Designing a minibinder against a 2'-5' RNA ligase

A surface that mixes charged side chains, exposed backbone and hydrophobic patches poses an awkward chemical problem: a binder has to cover the greasy parts while compensating each polar group it strips of water. The site here, on the 2'-5' RNA ligase of Candidatus Taylorbacteria, is such a surface.

Target sequence: MKIAMKFFVGHIIEGEAGIYHEKITRTISEKFGTAPIHLKLPPHITIVPPFEWQDERQVKEALKDAASDSVGGSFNMAGFDHFSTGTIFVAVVPSLSMQNTFQIINNRFRIFNDYNMRGRNYIPHAAVARFLTGGQFSAIWDFLEDEDPVFRSEFNKVTLFGRMPGGWEILSEEMLR

Starting binder sequence: RDRRLRRDFYRALARFAATRNRAYFREARRLLELLGDPVAMALFRQAIREHLATDDDDDPPPPSAADFRPPPI

The two are predicted to dock like this:
């Protein structure tokens, strides 16, 4: 019997957008005492939320297959948005190819986790602060008024993460077409 | 002031691109007219080229707050 492991699929944000995301995430954590998400994972956009599965090879092959059917390209990151008062993120202006890739991957992965197949539209986001109180949200949202990020970024690679005792680790990466 | 308009514009544009809901397109267009900013215009034009299928005004109402829930991670 194989031991179940936790996985998730994401896109690691590189270049100027990645550098900015790490910097602003660190600044928020240091200034407002919020969870240091910059220490746990690189800047990223989640594609398939965490799920458990017993066969790592099956998951890796699924990602490889889905990536081979997916077309990469550029997209934009601009400004900030939020979910309720608990999460603030750098807003993502997805390209059509990025949205198509999200659909392809989530459809292929639905046997592992059908979360994104159950709802309406998936909203891509690059979280900079999570688990916020209402007071923390208001303070951070006001602080960010002076920030005006606008970046073009490349969506050409997807990454499989696995949960190890010390945190999330990269298990594989697949290039998009 | 302009910063708030710009933040609202980016938010509307990103929501339009993610959802294709025409209410966000109309809000982004309205804010763009107030901004007059070349970077905002470039982003707007790119999103329209990629995501706007028609000019119809019969879009569904905007997504509810439940449509913007955080994922598990």
């Amino acid at each position: 019997m194989k031991i179940a492991m936790k996985f998730f699929v994401g896109h690691i944000i590189e270049g100027e957008a990645g550098i900015y995301h790490e910097k602003i995430t660190r600044t928020i954590s240091e200034k407002f005492g919020t969870a240091p998400i910059h220490l746990k994972l690189p800047p990223h956009i989640t594609i398939v939320p965490p799920f458990e599965w017993q066969d790592e090879r099956q998951v890796k092959e699924a990602l490889k297959d889905a990536a081979s059917d997916s077309v990469g390209g550029s997209f934009n990151m601009a400004g900030f948005d939020h979910f309720s008062t608990g999460t603030i993120f750098v807003a993502v202006v997805p390209s059509l190819s990025m949205q198509n890739t999200f659909q392809i991957i989530n459809n292929r992965f639905r046997i592992f986790n059908d979360y994104n197949m159950r709802g309406r539209n998936y909203i891509p986001h690059a979280a900079v602060a999570r688990f916020l109180t209402g007071g923390q949200f208001s303070a951070i949202w006001d602080f960010l008024e002076d920030e005006d990020p606008v970046f073009r970024s490349e969506f050409n690679k997807v990454t499989l993460f696995g949960r190890m005792p010390g945190g999330w680790e990269i298990l594989s990466e697949e290039m998009l077409r | 002031r302009d910063r708030r308009l710009r933040r609202d514009f980016y938010r509307a544009l990103a929501r339009f691109a993610a959802t294709r809901n025409r209410a966000y397109f109309r809000e982004a267009r309205r804010l763009l007219e107030l901004l007059g900013d070349p970077v905002a215009m470039a982003l707007f034009r790119q999103a329209i080229r990629e995501h706007l299928a028609t000019d119809d005004d019969d879009d569904p109402p905007p997504p509810s707050a439940a449509d913007f829930r955080p994922p598990p991670i």

The 73-residue binder meets the ligase with its first and third helices and a proline-rich tail. Every structure and outcome here is computed, not measured. Each mutant is made from the working design, the best so far, and compared with it.

For R7F, the model expects binding to fall sharply. Binder Arg7, in the first helix, hydrogen bonds to the backbone of target Trp141 and lies against Trp141 and Glu145. Phenylalanine offers neither donor nor charge, which may be why the mutant cannot be placed reliably.

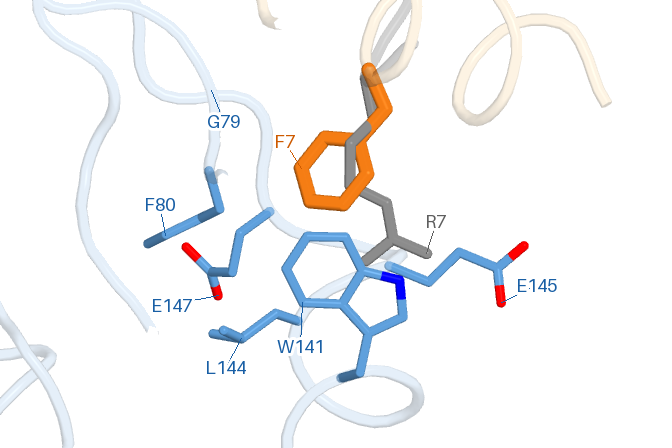
R7F near target Trp141 and Glu145, with the old side chain gray, the new one orange and target residues blue. Only one of the repeated predictions is pictured each time, with dashes for its possible hydrogen bonds; some don't hold up in repeat predictions, and the text doesn't count them.

A65S is predicted to be favorable for binding. Neither alanine nor serine holds a steady target contact from this tail position at this stage, so the contacts leave the gain unexplained. Ser65 enters the working design.

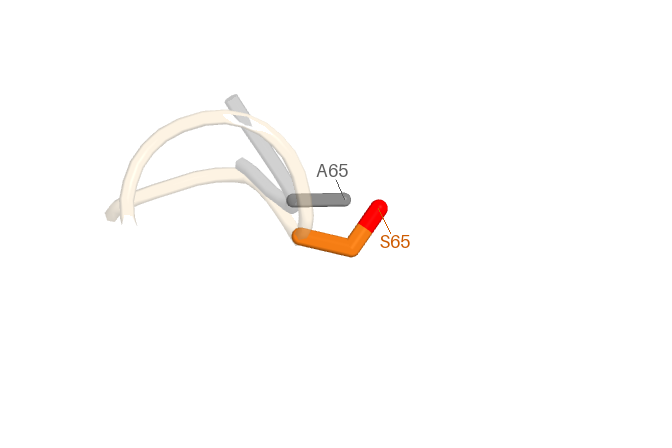
A65S, with no target residue near enough to draw.

The R11Q, A18M, L43V variant shows much poorer predicted binding. Binder Gln11 hydrogen bonds to target Asp81, and Val43 stays against target Asn76. Met18 reaches the target's Val92, Pro94, Ile123 and Pro124 but gives up alanine's backbone hydrogen bond to Gln99. The added hydrophobic contact does not rescue the set, though no single edit can be blamed.

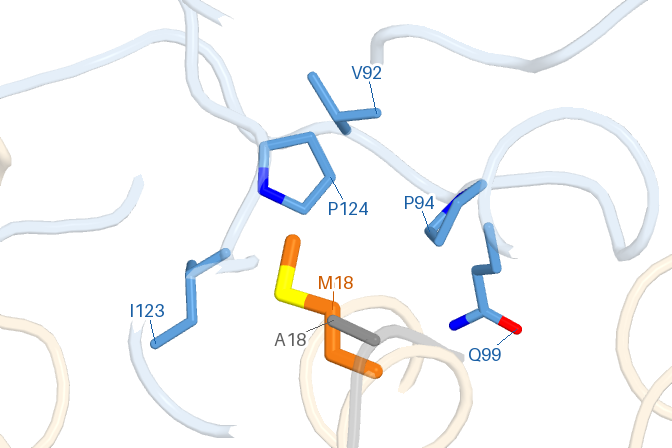
A18M among target Val92, Pro94, Gln99, Ile123 and Pro124.

Given Y10Q, the model would expect greatly diminished binding. Binder Tyr10, in the first helix, rests on target Ala78, Gly79 and Val150 and hydrogen bonds to Asp148. Glutamine yields no dependable complex, probably because an amide cannot replace the ring's broad face.

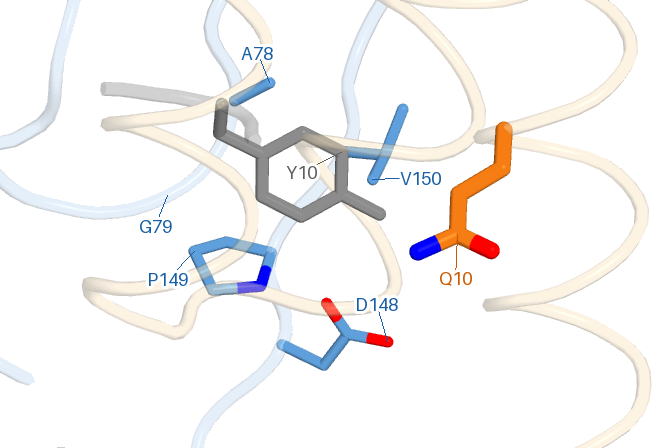
Y10Q laid onto the earlier pose, beside target Ala78, Gly79, Asp148 and Val150.

If the binder undergoes A18Q, its complex is expected to form less readily. Gln18 hydrogen bonds to the backbone of target Val92 and touches Pro94 and Ile123, but the backbone bond to target Gln99 disappears, as it does with methionine. A long side chain may displace this end of the first helix.

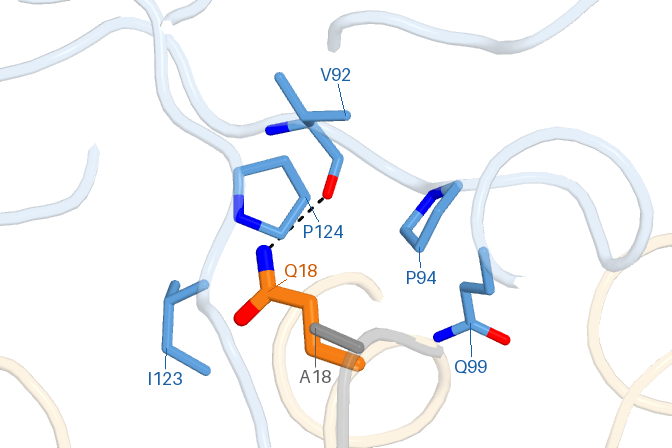
A18Q near target Val92, Pro94, Gln99 and Ile123.

For R4F, A14F and P72D together, the model expects binding to fall steeply, and it finds no convincing arrangement. Binder Arg4 had a salt bridge to target Glu145, while Ala14 only grazed target Ala91 through Pro94, and Pro72 grazed target Pro49. Lost charge pairing or crowding at position 14 could be responsible, but the effects cannot be separated.

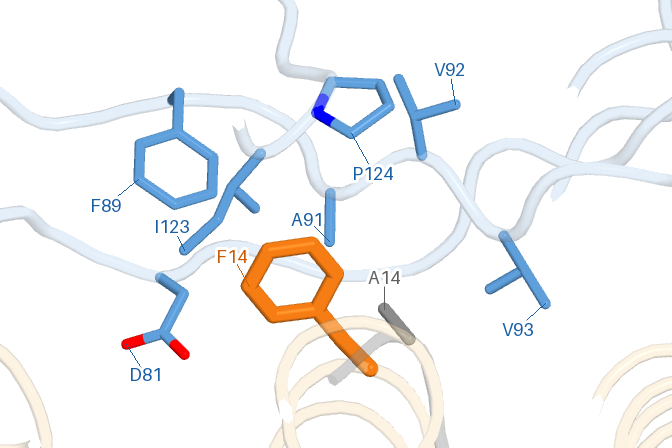
A14F near target Ala91, Val92 and Val93.

The combination R4A, R11K, R15Y is predicted to be strongly unfavorable. Binder Lys11 gains a salt bridge to target Asp81, but Tyr15 trades arginine's bridge to that residue for contact with target Ile123, and Ala4 lets go of target Glu145. Binder Arg7 also switches backbone partners, and Tyr10 leaves target Val150. Removing these arginines together may unseat the first helix.

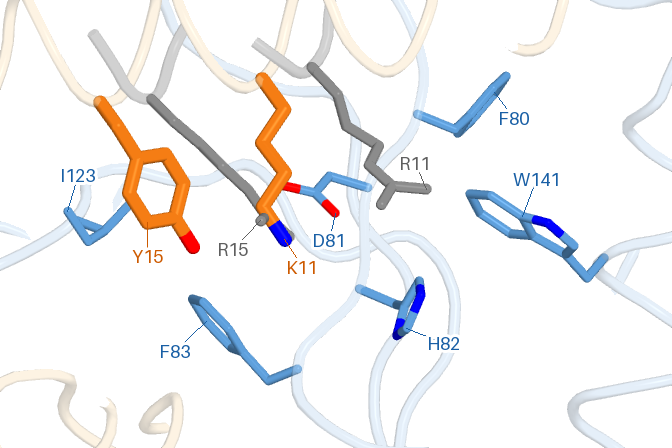
R11K and R15Y near target Asp81 and Ile123.

The L43W variant shows far poorer computed binding and has no trustworthy placement. Binder Leu43, in the third helix, sits against target Asn76, where an indole is probably too bulky.

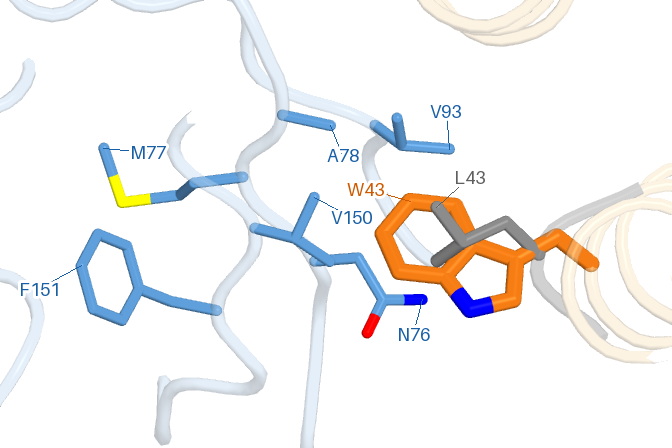
L43W near target Asn76, Val93 and Val150.

Given F68L, the model would expect improved binding. In the tail, leucine keeps phenylalanine's contacts with target Phe83 and Ile123, while binder Ala18 gains contact with target Pro124. The smaller hydrophobe may let tail and helix settle more comfortably. Leu68 is carried forward.

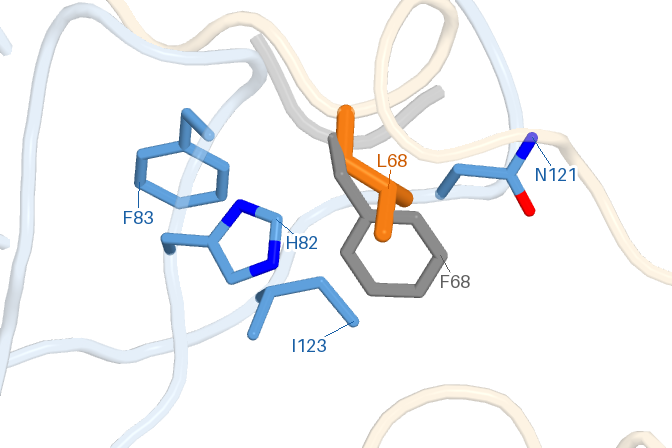
F68L beside target Phe83 and Ile123.

If the binder undergoes R69F, its complex is expected to form about as readily. Binder Arg69 only brushes target Phe83 and Tyr115, and phenylalanine finds no lasting partner, so little seems to be at stake. The edit is not kept.

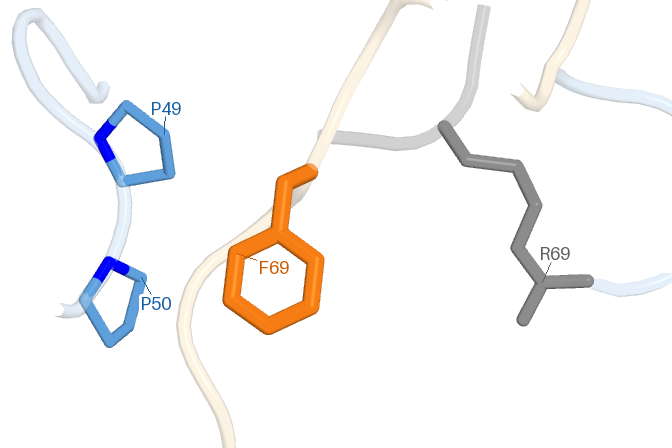
R69F near target Pro49 and Pro50, with the old binder laid onto the new pose.

For Q46E, E50Q and P70D together, the model expects binding to rise. In the third helix, Glu46 keeps the hydrogen bond to target Asn76 and adds a salt bridge to Arg152, while Gln50 preserves glutamate's contacts with target Ser95 and Leu96. In the tail, Asp70 stays against target Phe83 and adds a hydrogen bond to Thr87 and a salt bridge to Arg130. Pairing acids with the target's arginines plausibly explains the gain, though no edit is tested alone. All three join the working design.

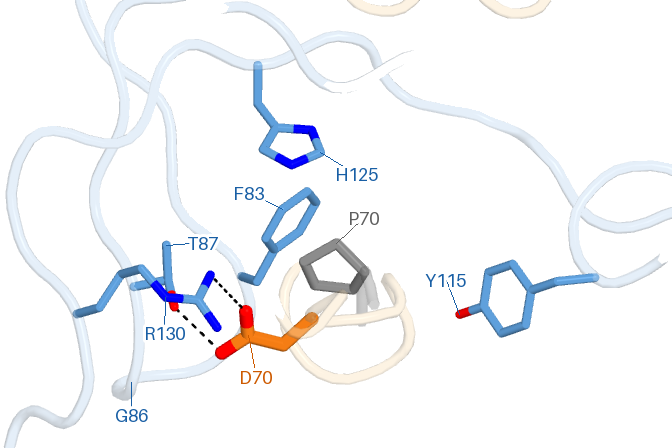
P70D among target Phe83, Thr87 and Arg130.

Q50Y is predicted to be very unfavorable for binding. Binder Gln50 lies against target Ser95 and hydrogen bonds to the Leu96 backbone, whereas tyrosine merely skims Leu96. Glutamate also makes that bond, suggesting that reach and a well-placed polar group matter here.

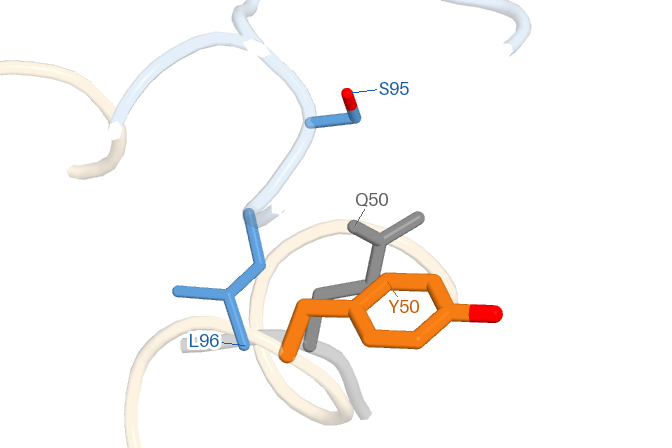
Q50Y beside target Ser95 and Leu96.

The P72G variant shows essentially unchanged binding in the model and is not kept. Binder Pro72 touches target Pro50 and bonds through its backbone to Arg130. Glycine loosens both contacts, so the ring appears dispensable.

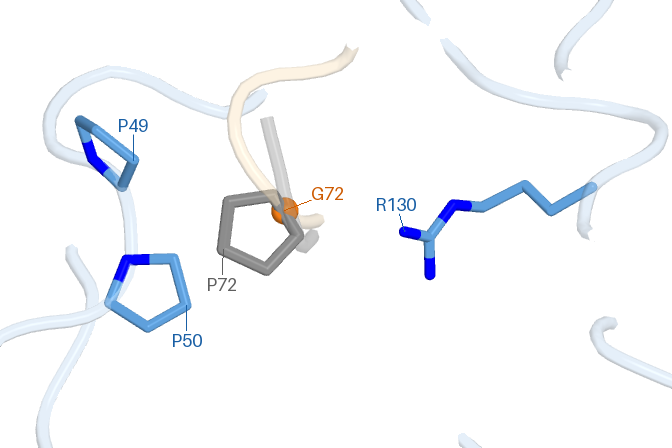
P72G near target Pro49, Pro50 and Arg130.

Given R7F on the present working design, the model would expect severely diminished binding. This time the ring is placed, against target Gly79, Phe80, Leu144, Glu145 and Glu147. However, the bond to the target's Trp141 backbone is gone, as is one from binder Arg11 to target His82. Packing apparently cannot substitute for arginine's polar grip.

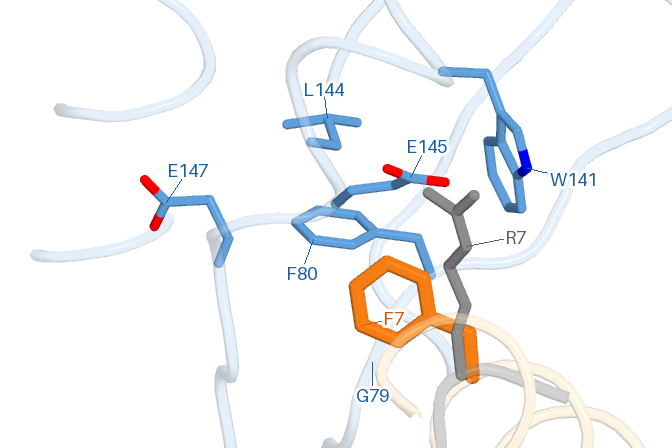
R7F among target Phe80, Trp141, Leu144 and Glu145.

If the binder undergoes A66G, its complex is predicted to form about as readily. The tail's Ala66 scarcely reaches target Ser84, and glycine makes no stable contact, so the methyl probably contributes little. The working design keeps alanine.

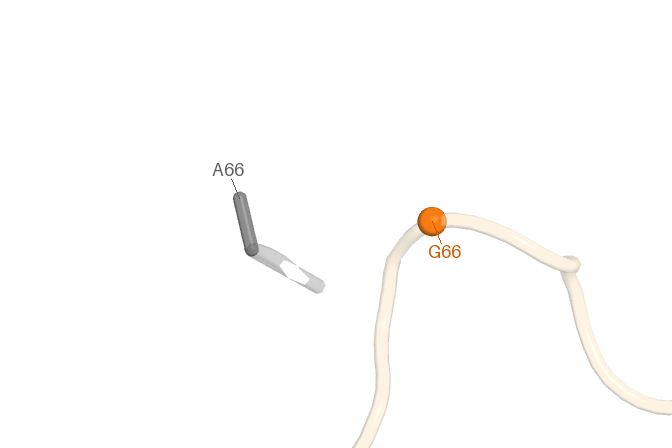
A66G, with the old binder laid onto the new pose and no target residue close enough to draw.

For R1S, R69F and P72G together, the model expects binding to hold. Binder Ser1 brushes target Glu145, where arginine had no regular partner. Phe69 exchanges contact with target Tyr115 for a backbone-to-backbone bond with Asn121, and Gly72 loses target Pro50 but retains the backbone bond to Arg130. These side chains seem to matter little, and none of the edits is adopted.

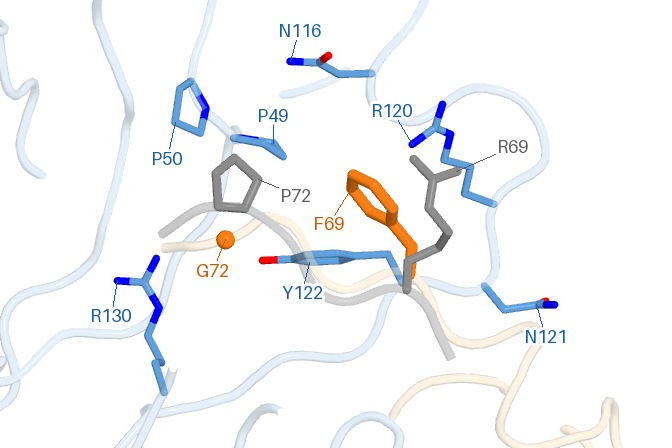
R69F and P72G near target Pro50, Asn121 and Arg130.

A18S is predicted to be neutral for binding and is not kept. Binder Ser18 retains the backbone bond to target Gln99 and shifts its packing from target Pro124 to Ile123. Set beside glutamine and methionine, this suggests that the position prefers a small residue.

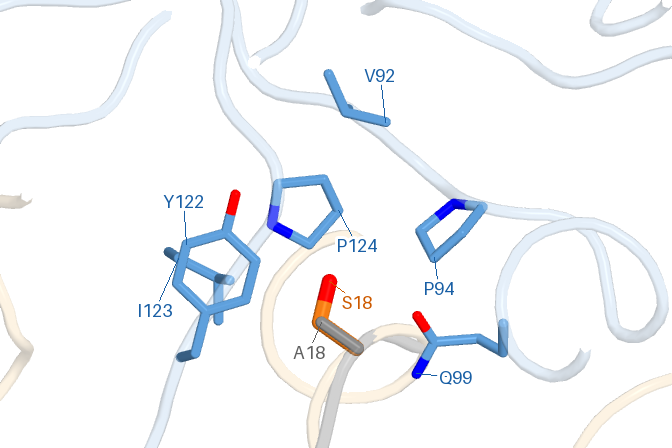
A18S near target Gln99, Ile123 and Pro124.

The best design overall carries Q46E, E50Q, A65S, F68L and P70D. Its predicted binding is far better than that of the starting binder, and its interface is modelled with confidence.

Final sequence: RDRRLRRDFYRALARFAATRNRAYFREARRLLELLGDPVAMALFREAIRQHLATDDDDDPPPPSSADLRDPPI

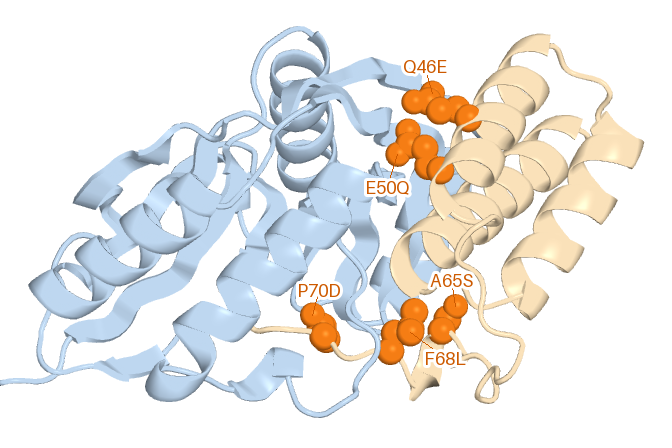
The final complex, with the target pale blue, the binder pale orange and side chains that differ from the start as orange spheres.

The predictions favor a first helix that presents arginines to the target's acidic residues, with Arg7 bonded to the backbone of target Trp141 and Tyr10 lying over target Ala78, Gly79 and Val150. Binder Arg4, Arg11 and Arg15 and the small Ala14 look worth keeping, although that evidence comes only from combined edits. Position 18 does best when small.

On the third helix, they favor leucine over tryptophan at 43, an acid at 46 facing target Arg152, and glutamine or glutamate at 50 to reach the backbone of target Leu96. In the tail they favor Ser65, whose backbone pairs with target Ser84 in the final complex, Leu68 against target Phe83 and Ile123, and an acid at 70 facing target Arg130. The two acids are supported only as part of a set. Binder positions 66, 69 and 72 tolerate the changes tried. The things to avoid are stripping the first helix of its arginines or its Tyr10 ring, lengthening residue 18, and placing aromatic bulk at 7, 43 or 50.